Side-chain preferences of a miniprotein binder at the sheet face of a DUF3303 protein

A tryptophan lies exposed on a β-strand of the target, a bacterial DUF3303 domain-containing protein, with phenylalanines and leucines nearby and charged residues around them. The starting binder, a helical miniprotein of 73 residues, is modelled against this surface. Every structure described here, and every gain, loss or lack of change in binding, is a computational estimate and not a measurement.

Target sequence: MKVLFVEGKNPEPLHQLARQHPYPYRLLHRPEQGLYLLEIWAYGPELETAAMALEGFRSWSFELLEEGLRRP

Starting binder sequence: QEFRQMKFILKGMNADPEYIDKAMKTLEKAEGKSPDDLRWEAMDFFKEMRESKRGSSEANRIMQEVITFLLSQ

The predicted pose of the binder on its target:
């Protein structure tokens, strides 16, 4: 399962992105660096395109291991 | 206990010691923190690994194990 992360200094575009999609998400703040992180538990071309359209933000996806496959 | 198991898994991986050391340090720093703080530790680790060894299959495998673990806590 892929998770989408979007990081930036302005929380309002992140809130808007999260509200426009029906997926579970977390929005986190790191005050020491003035950064916000949006973590969306979904991935797809619509989300990727929307995230990449946000100027001044960084985005990436990450493939999570299935629970039964993460052990040797 | 779960952090101990993850550290054991990492030590058994046949991978570059530099990657294993970075992962071990991340786990030690993250242990005992809140779920939100674990996300930030996972992101710091991800950025460090990606900048250090771009495109490495070893780095990607280790990132998968550690980040999945941290996000699952």

The binder's third helix lies across the sheet. Its Trp40 rests against the target's Leu28 to Arg30 and Leu35 to Leu37, while its Met43, Phe46 and Lys47 surround the target's tryptophan, Trp60. The fourth helix follows the target from Phe62 to Leu65. Each mutant is built on and compared with the current lead, initially the starting binder, and all replacements are in the binder.

The I9V+D44E mutant is predicted to weaken binding greatly. In the starting binder, Ile9 in the first helix has no stable contact with the target, and Asp44 in the third forms a salt bridge with the target's Arg30. The mutant cannot be placed on the target with confidence, so its contacts are unknown. A longer acid may fit that bridge poorly, or valine may disturb the binder's fold; the two effects cannot be separated.

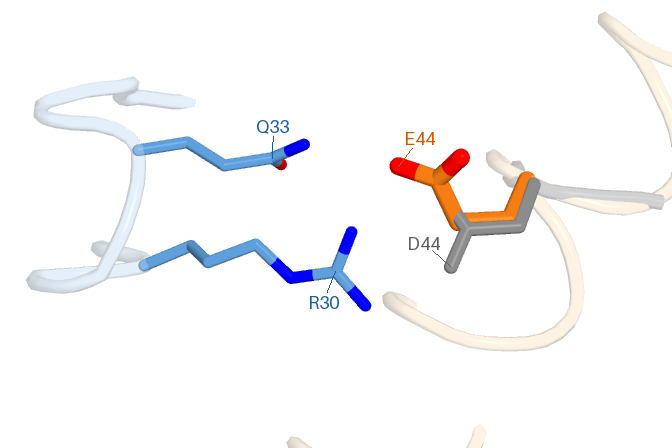
D44E near the target's Arg30 and Gln33, with the mutant laid onto the starting binder's pose, the old side chain gray, the new one orange and target residues blue. Each close-up shows one of several predicted models, with close polar atoms joined by dashes; the description keeps to bonds found in a majority of the models.

With Q64K, in the fourth helix, computed binding is essentially unchanged. The glutamine lies against the target's Phe62 and Leu65 and hydrogen-bonds to the backbone of Glu63. Lysine gives up the hydrogen bond but touches the same residues, suggesting that a long side chain lying along this surface is sufficient.

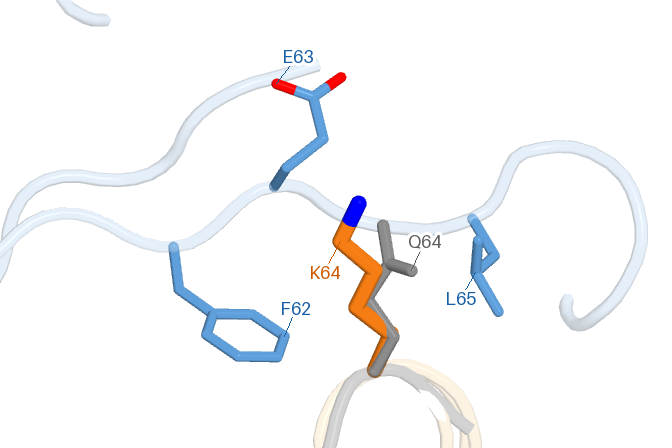
Q64K beside the target's Phe62, Glu63 and Leu65.

Q64K+I67V likewise leaves computed binding about where it was. Lysine again keeps the contacts with the target's Phe62 and Leu65 without the hydrogen bond. A turn further along the helix, valine still reaches Phe62 as isoleucine did, so the extra methyl group appears dispensable. The starting binder remains the current lead.

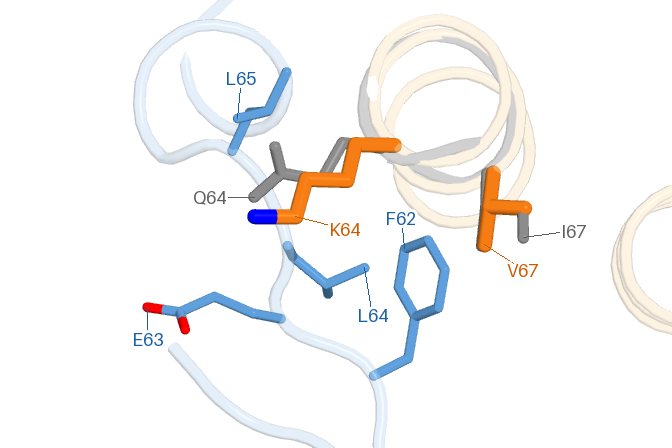
Q64K+I67V with the target's Phe62, Glu63, Leu64 and Leu65.

L71V has no appreciable effect on computed binding. Near the end of the fourth helix, leucine and valine both meet the target's Leu64, and the smaller hydrophobic group seems adequate for this contact.

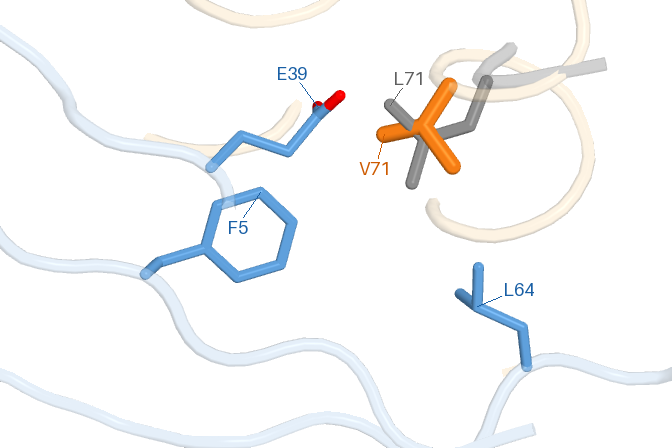
L71V with the target's Phe5, Glu39 and Leu64.

Computed binding goes up with M43F. The methionine, in the middle of the third helix, sits among the target's Phe5, Leu37 and Trp60. Phenylalanine keeps these neighbours and extends to Glu7, and a broad, rigid ring plausibly fills this largely aromatic patch better than a flexible chain. The binder's Phe46 now also touches the target's Phe5, and its Leu71 reaches Trp41, although its Asp36 loses a salt bridge to Arg26. This mutant becomes the current lead.

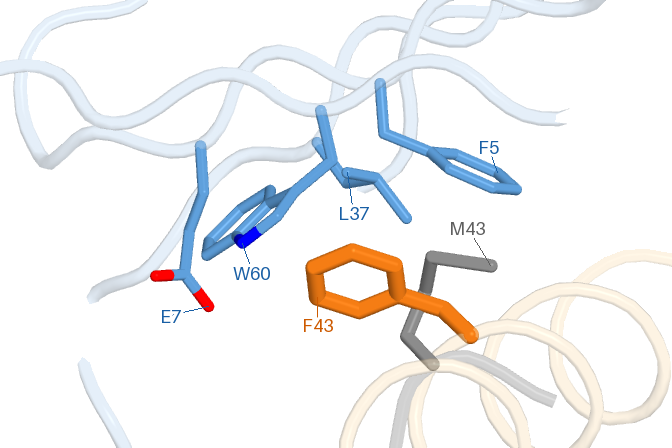
M43F among the target's Phe5, Glu7, Leu37 and Trp60.

At the same position, F43V is predicted to weaken binding. Valine retains the target's Leu37 and Trp60 but falls short of Phe5 and Glu7, and the binder's Phe46 also loses touch with Phe5. Hydrophobic character alone is apparently insufficient without the bulk to span the patch, and phenylalanine stays.

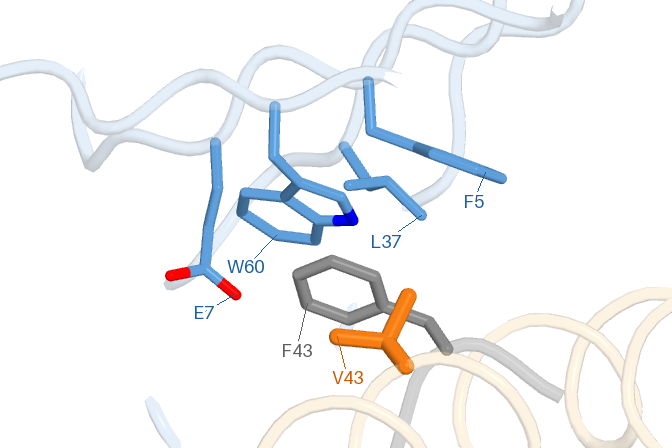
F43V among the target's Phe5, Glu7, Leu37 and Trp60.

I62L+I67V, both in the fourth helix, is predicted to strengthen binding. Binder position 62 makes no lasting target contact with either side chain, and position 67 touches the target's Phe62 before and after. The differences lie elsewhere: the binder's Arg61 gains a contact with the target's Leu65 and a salt bridge with Glu67, and its Leu71 reaches Phe5, while its Gln64 leaves Leu65. The helix may be settling differently, but neither replacement can be credited alone. Both pass into the current lead.

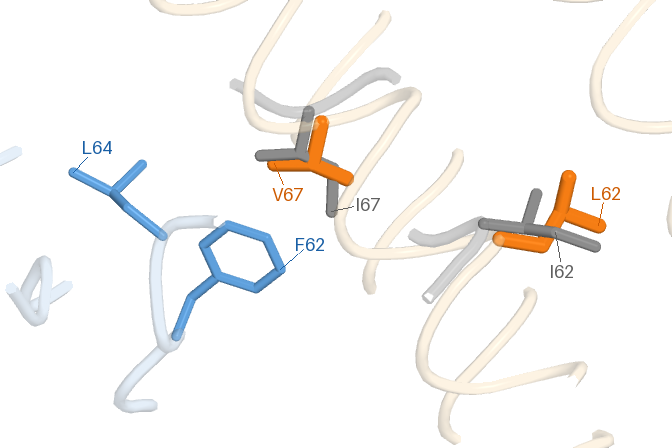
I62L+I67V, shown with the target's Phe62 and Leu64.

Computed binding goes down sharply for D44M+K47Y. Methionine only grazes the target's Arg30, with which aspartate formed a salt bridge. Tyrosine lies against the target's Arg58 and Trp60, but cannot reproduce the lysine's salt bridge with Glu7. The bridge from the binder's Arg61 to the target's Glu67 also disappears. Removing complementary charges from the third helix is a likely cause, though the share of each replacement is unknown.

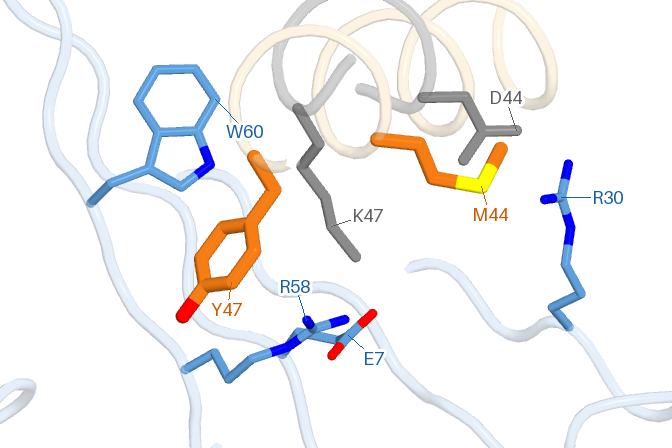
D44M+K47Y with the target's Glu7, Arg30, Arg58 and Trp60.

T68V is also predicted to weaken binding severely. In the current lead, this fourth-helix threonine nestles against the target's Leu64, Leu65, Gly68 and Leu69 and hydrogen-bonds to the backbone of Leu65. Valine is similar in shape but has a methyl in place of the hydroxyl, and it retains only Leu64. The binder's Arg61 and Glu65 also let go of the target's Leu65, and Arg61 loses its bridge to Glu67. The hydroxyl therefore seems to hold this stretch of the target against the helix, and a new backbone hydrogen bond from the binder's Gln64 does not make up for it.

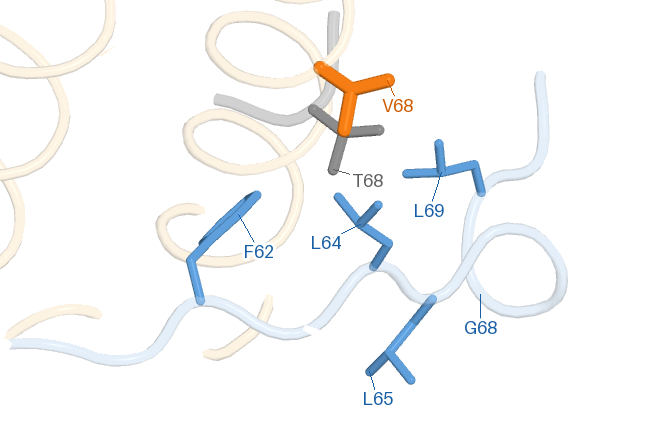
T68V with the target's Phe62, Leu64, Leu65, Gly68 and Leu69.

With R39H, in the third helix, computed binding goes up. The arginine forms a salt bridge with the target's Glu39 but brings its positive charge close to the target's Arg26. Histidine keeps the packing against Arg26, Leu28 and Glu39 and exchanges the bridge for a hydrogen bond. Being mostly uncharged, it probably satisfies the acid while avoiding repulsion from the neighbouring arginine. It is carried into the current lead.

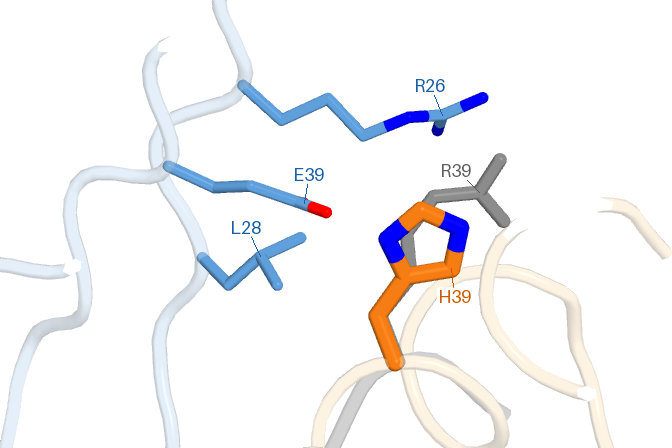
R39H with the target's Arg26, Leu28 and Glu39.

The F43L+E51G mutant is predicted to weaken binding. Leucine covers the target's Phe5, Leu37 and Trp60 but misses Glu7, and the binder's Phe46 again parts from Phe5, as it did with valine. Glycine removes a salt bridge between the binder's Glu51 and the target's Arg58 and may also loosen the third helix. The result fits a preference for a ring at position 43, although either replacement could contribute.

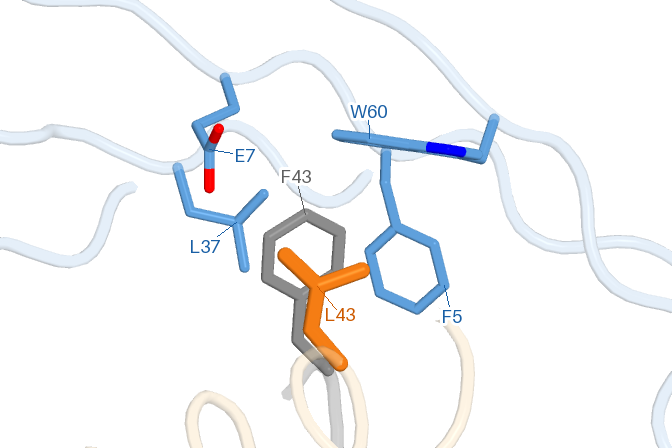
F43L among the target's Phe5, Glu7, Leu37 and Trp60.

For F43K+R61W, computed binding goes down steeply. Lysine stretches across the hydrophobic patch and forms a salt bridge with the target's Glu7, but the binder's Lys47 loses its own bridge to that residue. Tryptophan at binder position 61 abandons the target's Leu65 and Glu67 for Pro72, and the binder's Thr68 slips away from Gly68 and Leu69. A charge in the nonpolar centre and a disturbed fourth helix are both plausible causes.

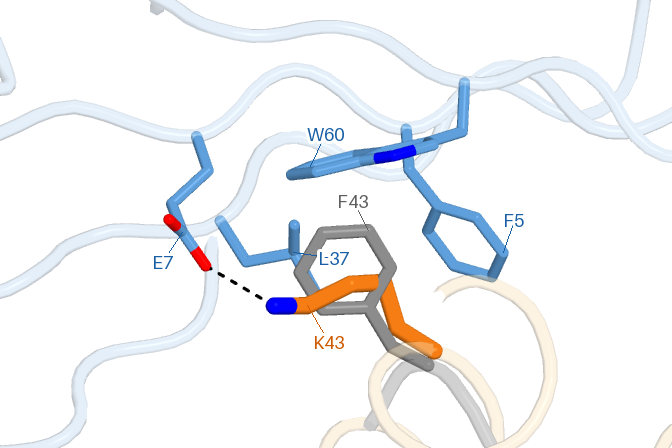
F43K among the target's Phe5, Glu7, Leu37 and Trp60.

A23G+Q64K makes little difference to computed binding. Binder position 23, in the second helix, stays clear of the target as alanine or glycine. Lysine at position 64 still touches the target's Phe62, and the hydrogen bond to the Glu63 backbone once more proves expendable in the prediction.

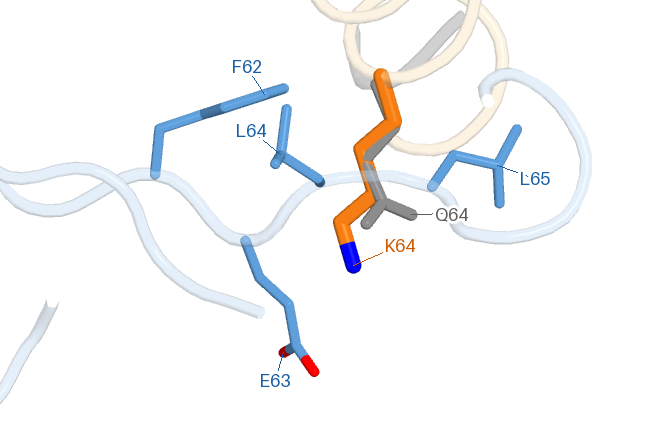
Q64K with the target's Phe62, Glu63, Leu64 and Leu65.

Computed binding also holds steady with E51K+M63E. Lysine forfeits the salt bridge to the target's Arg58 and finds no regular partner, while glutamate in the fourth helix touches the target's Phe62 much as methionine did. The binder's Arg50 loses a hydrogen bond to the backbone of the target's Ser61. The pair might, in principle, conceal opposing effects.

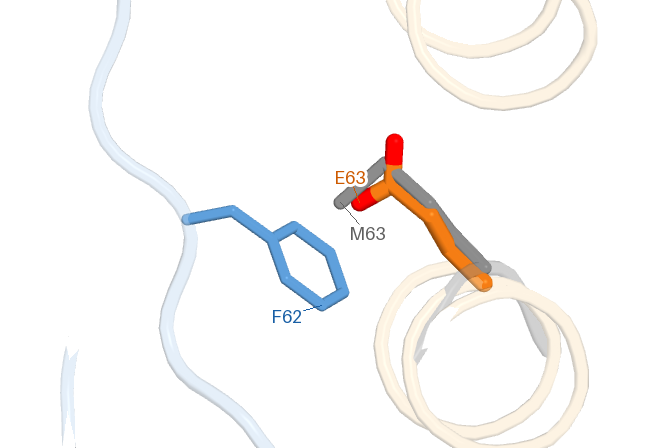
M63E beside the target's Phe62.

M63E alone is predicted neither to strengthen nor to weaken binding. The contact with the target's Phe62 persists, and its tolerance of an acid suggests that binder position 63 lies at the rim of the interface, where a charge can remain solvated.

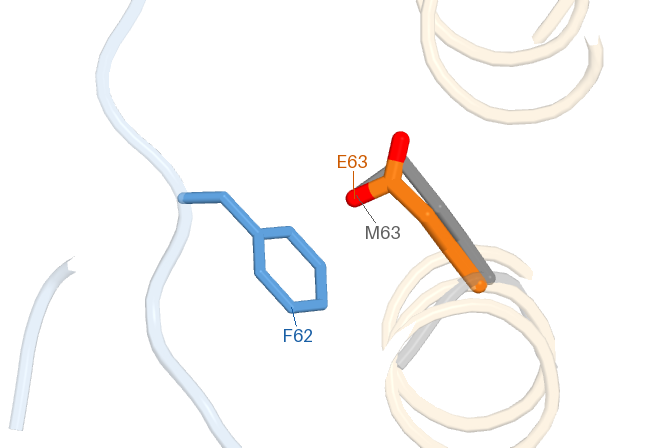
The single replacement M63E next to the target's Phe62.

On its own, E51K too leaves computed binding much the same. The bridge to the target's Arg58 is again lost, and the binder's Arg50 trades its hydrogen bond with the target's Ser61 for contact with Trp60. The bridge thus appears to contribute little, so its loss is unlikely by itself to explain the decline with F43L+E51G. The current lead is retained.

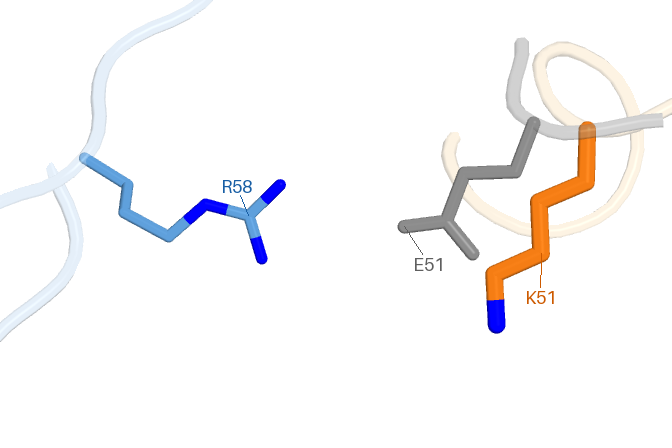
E51K near the target's Arg58.

The best design overall carries R39H+M43F+I62L+I67V. It has a confidently modelled interface and is predicted to bind far more strongly than the starting binder.

Final binder sequence: QEFRQMKFILKGMNADPEYIDKAMKTLEKAEGKSPDDLHWEAFDFFKEMRESKRGSSEANRLMQEVVTFLLSQ

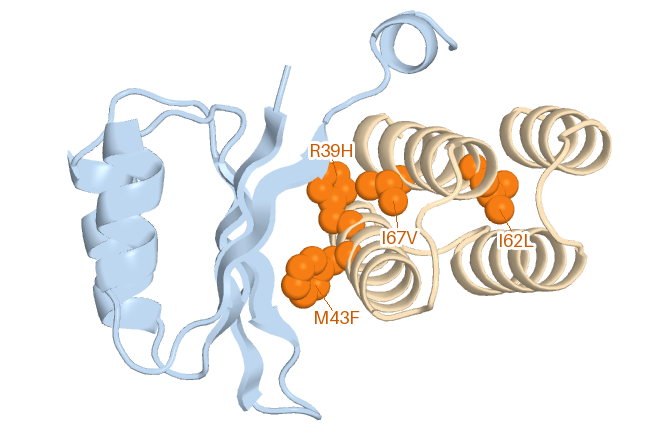
The whole final complex, with the target in pale blue, the binder in pale orange and the side chains that differ from the start as orange spheres.

Against this target, the predictions favor a large aromatic side chain at binder position 43, spanning the target's Phe5, Leu37 and Trp60. The binder's Trp40 and Phe46 pack extensively on either side, though neither is varied here. At binder position 39 they favor histidine, a polar ring that can hydrogen-bond to the target's Glu39 without setting a full positive charge beside Arg26. At binder position 68 they favor threonine, whose hydroxyl engages the backbone of the target's Leu65. The binder's Leu62 and Val67 are favored as a pair.

The binder's Asp44, Lys47 and Arg61, which pair with the target's Arg30, Glu7 and Glu67, are best kept, with the caution that each is changed only alongside another replacement. Binder positions 51, 63 and 64 tolerate the charge changes tried, and position 71 accepts a smaller hydrophobic residue. The predictions argue against a small side chain at position 43, probably against leucine or a charge there as well, and strongly against removing the hydroxyl at position 68.